# Changing a minibinder against the small-conductance mechanosensitive channel

The target is the small-conductance mechanosensitive channel from Pseudomonadota.

Target sequence: MVIPNRKIVGEILHNYGPIRQLNIVVEVAYGTDINVTLGLIAEILHASSRVLQNPAPVCGVSRLAESGIAISITPWVNVPDYVAAVNEVNKTILERFSAHGIVIPVPQREVKMLG

Starting binder sequence: SAEAALKRRVGILFQMVALAIQMGKSKKEIKKAFLELNGKKLARALRETGYSEEEVFELLKEAREKYKKQFSDVDLNEVLKIAEEIVKEVIAAQ

This is the structural model for those sequences.
Amino acid sequence: MVIPNRKIVGEILHNYGPIRQLNIVVEVAYGTDINVTLGLIAEILHASSRVLQNPAPVCGVSRLAESGIAISITPWVNVPDYVAAVNEVNKTILERFSAHGIVIPVPQREVKMLG
Amino acid sequence: SAEAALKRRVGILFQMVALAIQMGKSKKEIKKAFLELNGKKLARALRETGYSEEEVFELLKEAREKYKKQFSDVDLNEVLKIAEEIVKEVIAAQ
């Protein structure tokens, strides 16, 4: 009889087990009204059922690039919602920015989730 | 037009300085960043219009009024002062 050797080390539980943080970056053209843009992002995050309000979502200008203004958007979601939340937030940003005439010259990037 | 392009470059300068102050950047950091990222574009716009330093400073005051509501948490006179110093440096380098 052969005993499988697949459970040698106990599971390591991460403090982020039930929730994970998104890291979305969007770039907008210089001349864009940043208060309107940040307000619109806040509305999107508040309205998203998958985005946790505690911890509070954070968004703000993270870098001034040659082509535009980089905005970092780092809300928290439940782990099972991660992919759906990323897709929903990105889609809503594109739709809402287009509706407000906000130009996105660089594609958004996603951060790989742990676990 | 050449004038419209200069007004756009001056507006970008003002907005970039205001944003950098909000981000906690020093005057030295702000000047370095703008000159590296946008300095040549501003220099070209100045050459193409022939605007004097004083005329560009008036455009900066117009930008201050445009951005006043957007940057209510920033000392816009500080923004203007830094932007004017950058303009002086760009003009002097030509």

All structures and effects described here come from computation, and none has been measured in an experiment.

## Q15A+K69M

In the binder's first helix, Q15 hydrogen-bonds to the backbone of the target's loop residues G31 and T32. K69, in the third helix, only grazes the target's N35. Replacing them with alanine and methionine gives a mutant that scores far below the starting design, which remains the incumbent. The mutant cannot be placed reliably on the target. Alanine has no side-chain amide to bond with the loop, a plausible cause, although the two changes are not separated here.

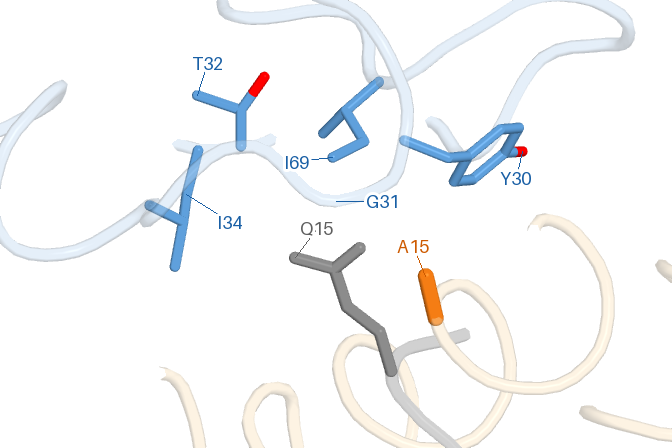
Q15A beside target residues Y30, G31, T32, I34 and I69, with the old side chain in gray, the new one in orange and the target in blue. The close-ups each come from a single predicted structure, whose polar contacts are dashed; the text counts only contacts that most of the models share.

## M23F+Q70T

The binder's M23, in the first helix, rests against the target's strand residue L64. Q70, in the third, lies against target D33, hydrogen-bonds to the backbone of I34 and uses its own backbone to bond with N35. With phenylalanine and threonine in these places, predicted affinity decreases sharply. No dependable binding arrangement emerges. A rigid ring may not fit where flexible methionine does, and threonine may be too short to reach I34.

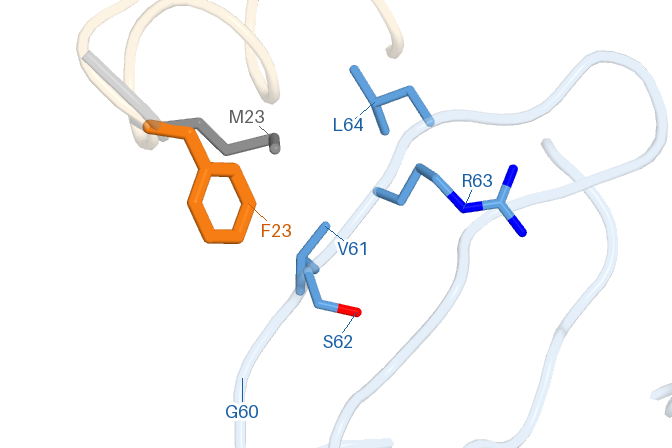
M23F near the target stretch from G60 to L64, with the mutant superimposed on the incumbent's pose.

## L37A

L37, in the binder's second helix, leans on the target's loop residue E66. Trimming it to alanine is predicted to impair binding severely, and the mutant's position on the target becomes uncertain. Since this is the only change, the leucine evidently matters. Its bulk probably covers the nonpolar part of the glutamate and may also brace the binder's own helices.

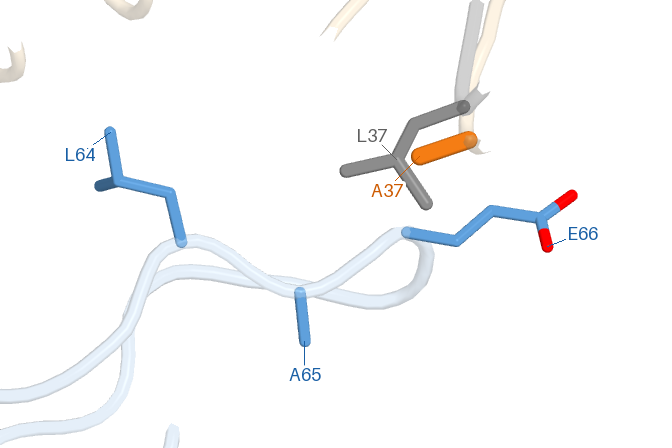
L37A with target residues L64, A65 and E66.

## A33L+E53L

Neither the binder's A33, in the second helix, nor its E53, in the third, makes lasting contact with the target. Both become leucine. The predicted effect is positive, and this mutant becomes the incumbent, so both changes carry forward.

L33 now reaches the target's L64, and the binder's M23 gains contact with V61, while L53 stays out of the interface. Burying more of an exposed target leucine is an attractive explanation. An effect of L53 on the binder's own fold cannot be excluded.

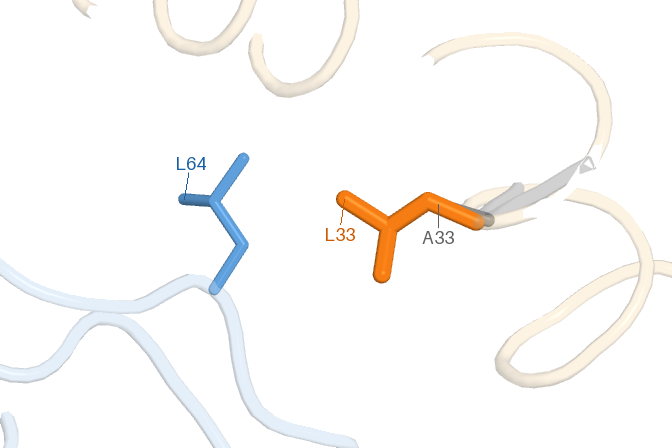
A33L next to the target's L64.

## Q15M

The binder's Q15, which bonds to the backbone of target G31 and T32, now changes alone, to methionine. The mutant is expected to be a much weaker binder than the incumbent. M15 settles against target Y30 and G31, and the binder's Y67 also meets G31, but the hydrogen bonds are gone. Methionine is close to glutamine in size, so the result suggests that this loop needs a polar partner for its backbone as well as a space filled.

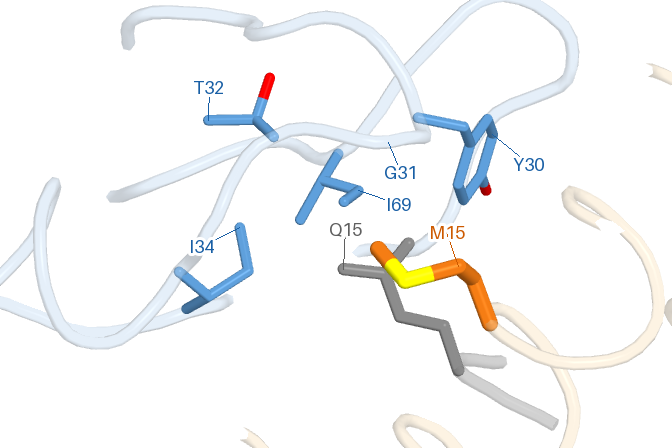
Q15M among target residues Y30, G31, T32, I34 and I69.

## Q15V+Q70H

Two binder glutamines change together: Q15, bonded to the target backbone at G31 and T32, and Q70, which engages D33, I34 and N35. The valine and histidine mutant scores far below the incumbent.

V15 touches target Y30 without hydrogen-bonding, and the binder's Y67 moves against G31. H70 keeps the D33 contact and the backbone bond with N35 but loses the bond to I34. Both replacements thus leave target backbone groups without their partners, and either could account for the drop.

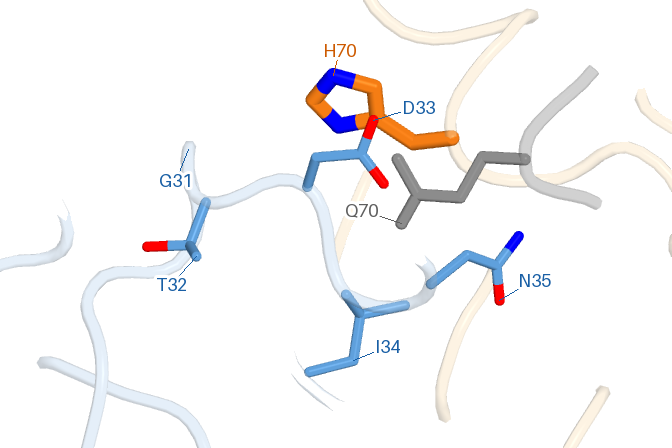
Q70H alongside the target stretch from G31 to N35.

## A20L+M23T

In the binder's first helix, A20 just brushes the target's L64, while M23 spans V61, S62 and L64. Substituting leucine and threonine has a strongly negative predicted effect, and no trustworthy complex is obtained. Leucine may crowd a tight spot, while threonine is shorter, more polar and less comfortable in a helix than methionine. Their shares of the loss are unknown.

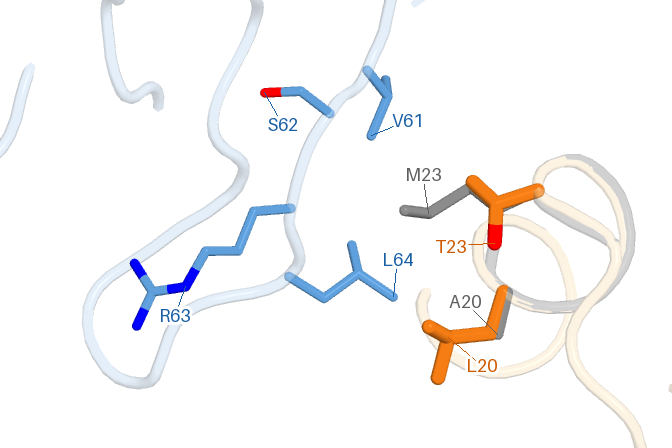
A20L+M23T near target residues V61, S62, R63 and L64, with the mutant overlaid on the incumbent's pose.

## M16F+Q70Y

The binder's M16, in the first helix, contacts the target's Y30 in the incumbent, and Q70 holds the segment from D33 to N35. Making both aromatic is predicted to impair binding greatly. The modelling finds no convincing placement for the mutant. Either ring could be too bulky and inflexible for a space occupied by a slender side chain, and tyrosine also removes the amide that bonds to I34.

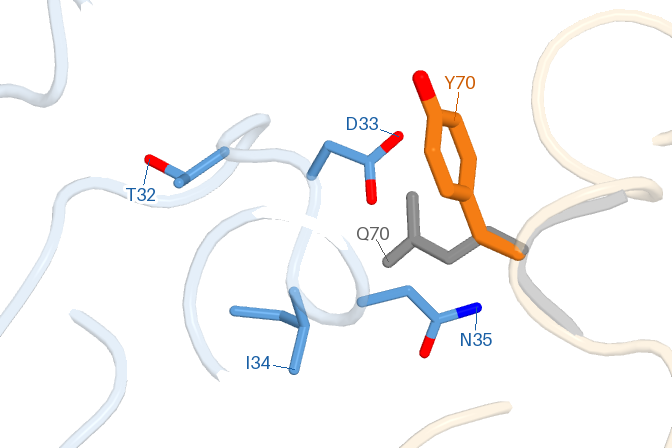
Q70Y by target residues T32, D33, I34 and N35, with the mutant superimposed on the incumbent's pose.

## K69R

The binder's K69 has only glancing contact with the target's N35. Exchanging it for arginine leaves predicted affinity essentially unchanged, and the incumbent keeps its lysine. R69 is just as marginal at the interface, so swapping one long, positive side chain for another seems to matter little here.

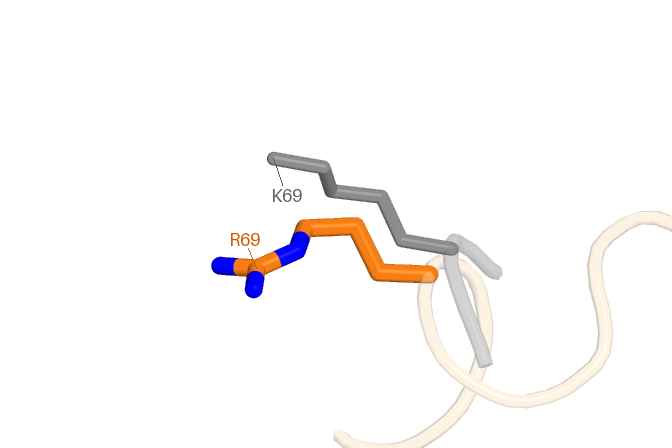
K69R, with no target residue near enough to be drawn.

## Q22R

Q22 sits in the binder's first helix and has no persistent partner on the target. Here it becomes arginine. Predicted affinity increases, and the new incumbent carries R22 from now on.

The arginine hydrogen-bonds to N35, in a target helix. Its greater length and its hydrogen-donating tip probably let it cross a gap that glutamine cannot. The same substitute makes no such bond at binder position 69, which shows how much placement matters.

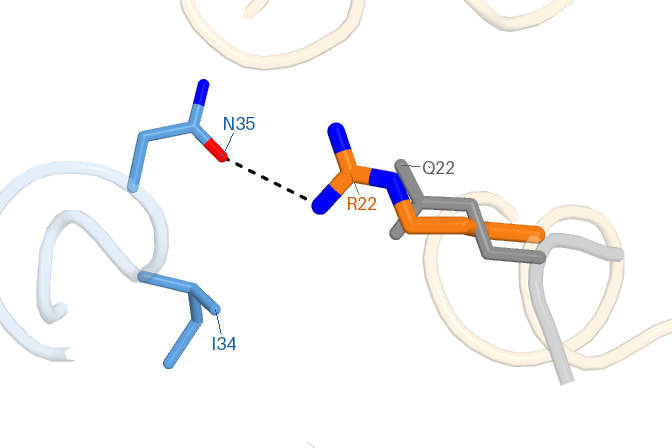
Q22R with target residues I34 and N35.

## Q70E

The binder's Q70 lies against target D33 and hydrogen-bonds with I34 and N35. Glutamate keeps its shape while adding a negative charge. This mutant scores below the incumbent.

All of those contacts survive in the model, but E70 now sits close to the equally negative D33. Repulsion is the likely cost, and it illustrates how an interface can keep its geometry while its chemistry becomes less favorable.

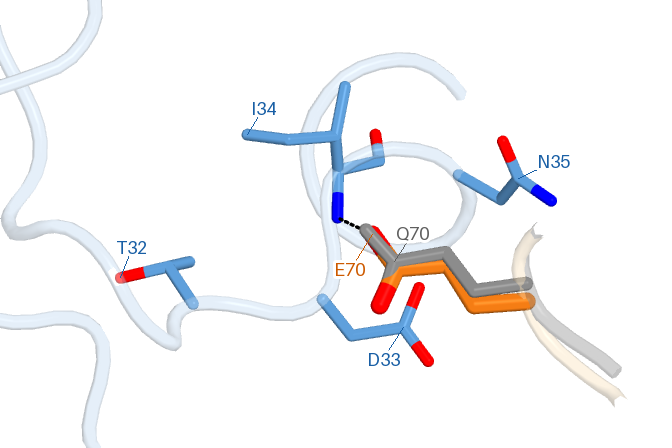
Q70E beside target residues T32, D33, I34 and N35.

## M16L+Q70K

In the current incumbent, the binder's M16 touches both Y30 and L64 of the target, and Q70 still engages D33 through N35. With leucine and lysine in their places, the mutant is expected to be a far weaker binder. It has no well-defined position on the target.

A positive charge near D33 might seem helpful, but lysine cannot reproduce the hydrogen bonding of an amide. Branched leucine may also fit poorly in place of methionine, so this pair cannot tell us what the charge alone does.

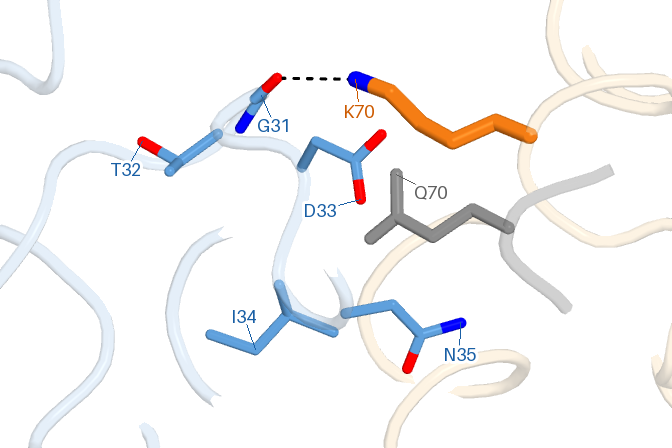
Q70K facing the target stretch from G31 to N35.

## Q15W

Tryptophan replaces the binder's Q15, the partner of the target backbone at G31 and T32. Predicted affinity decreases steeply.

W15 makes broad contact with target Y30, G31, I34 and I69 and even bonds to the T32 backbone, while the binder's L37 gains contact with L64. The bond to G31, however, is lost. Taken with the alanine, methionine and valine mutants, this suggests that extra nonpolar contact cannot replace an amide able to both donate and accept hydrogen bonds.

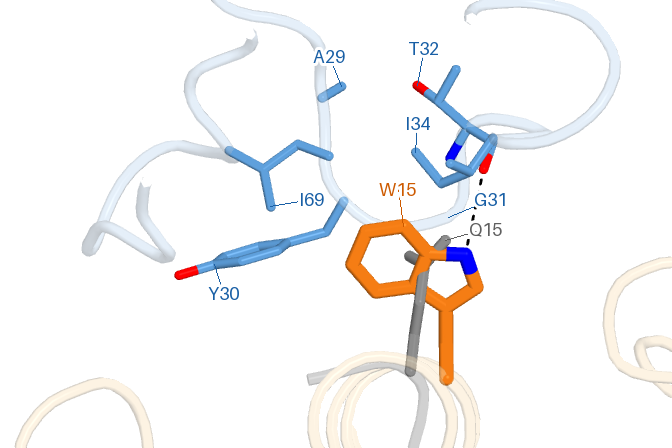
Q15W among target residues A29, Y30, G31, T32, I34 and I69.

## A20P

The binder's A20, at the fringe of the target's L64, becomes proline. The predicted effect is strongly negative, and the mutant finds no reliable docking position. So light a contact hardly explains the loss. More likely, proline, which lacks the backbone hydrogen a helix needs, distorts the helix carrying Q15, L19 and M23.

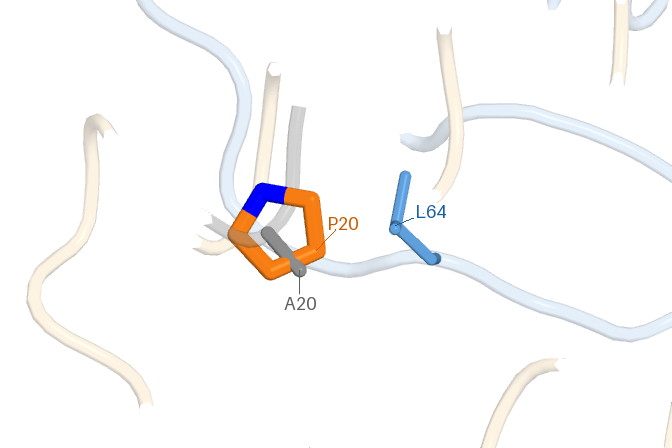
A20P near the target's L64.

## M23V

The binder's M23 stretches across target V61, S62 and L64. Changing it alone to valine gives a mutant that scores far below the incumbent, with no credible bound arrangement. Valine is also hydrophobic, so that property is apparently not enough. Together with the mutants containing phenylalanine and threonine here, the result points to a need for a long, flexible side chain that can lie along the strand.

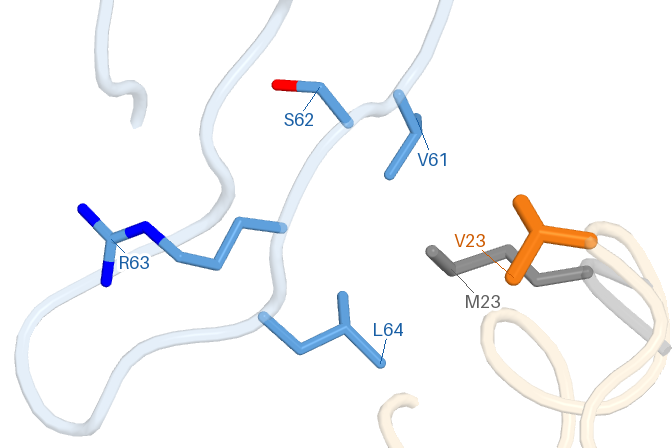
M23V against target residues V61, S62, R63 and L64.

## N38Q+K41A

In the binder's second helix, N38 only skims the target's E66, whereas K41 forms a salt bridge with it. The change to glutamine and alanine is predicted to improve binding, and both pass into the new incumbent.

Q38, longer than asparagine by one carbon, hydrogen-bonds to the E66 backbone, and A41 has no regular target contact. Elsewhere, the binder's Q15 nestles against G31 and its M16 loses touch with L64. The new bond may outweigh the salt bridge, since exposed charge pairs often contribute little in water, but neither change is tested alone.

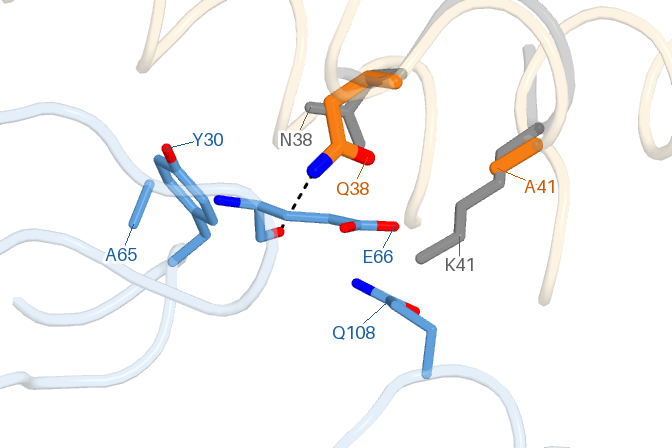
N38Q+K41A with target residues Y30, A65, E66 and Q108.

## A20G

The binder's A20, in faint contact with the target's L64, loses its methyl group to become glycine. The mutant scores about level with the incumbent, and alanine stays. G20 remains at the margin of L64. The methyl seems to add little, consistent with a position that tolerates small residues provided the helix stays intact.

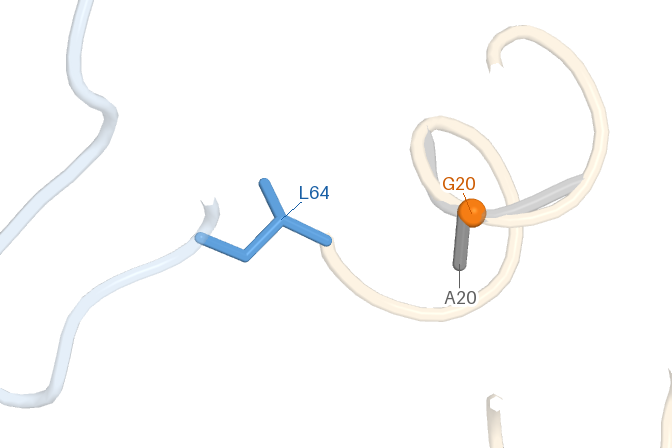
A20G beside the target's L64.

## R9N+I12L

In the binder's first helix, R9 makes no sustained target contact, while I12 rests on the target's Y30. With asparagine and leucine substituted, predicted affinity decreases greatly, and the complex can no longer be modelled with confidence. Leucine branches differently and may meet the ring less well, while asparagine may weaken the helix. The contacts do not settle which matters more.

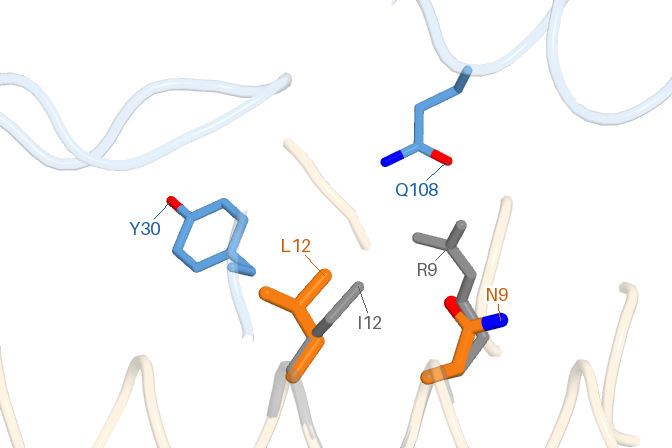
R9N+I12L near target residues Y30 and Q108, with the mutant overlaid on the incumbent's pose.

## The resulting design and what the target favors

The best design combines Q22R+A33L+N38Q+K41A+E53L. It scores far above the starting design, and its interface is predicted with confidence.

Final binder sequence: SAEAALKRRVGILFQMVALAIRMGKSKKEIKKLFLELQGKALARALRETGYSLEEVFELLKEAREKYKKQFSDVDLNEVLKIAEEIVKEVIAAQ

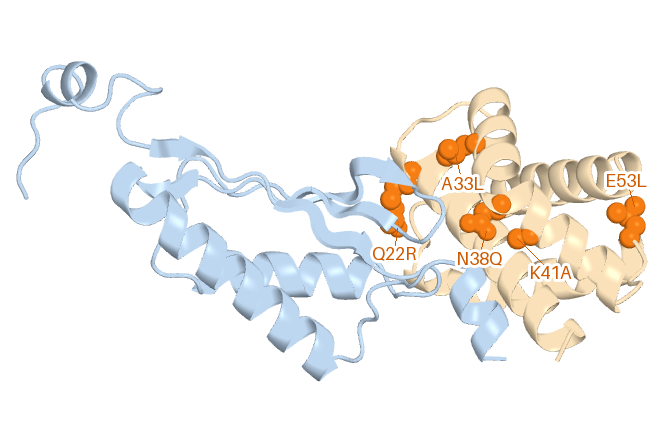
The whole final complex, with the target in pale blue, the binder in pale orange and the side chains that differ from the start as orange spheres.

The predictions favor a binder that pairs the target's exposed backbone with polar side chains. Glutamine suits binder position 15 for target G31 and T32, position 70 for I34 and, with less direct evidence, position 38 for E66. Arginine at 22 adds a bond to the target's N35.

They also favor closely fitted nonpolar side chains. The binder's L19, M23 and L33 surround target L64, with L19 extending to I34 and I69, and M23 to V61. Position 23 appears to need methionine's length and flexibility, and position 37 the bulk of leucine against target A65 and E66. The binder's I12 and M16 cover target Y30 and are best retained, although neither is changed in isolation.

The predictions argue against trading the glutamine at 15 for a hydrophobic residue, shortening the side chains at 23 or 37, putting negative charge beside target D33, or placing proline at 20. A salt bridge to target E66 appears dispensable, at least when the binder's Q38 bonds to that residue's backbone.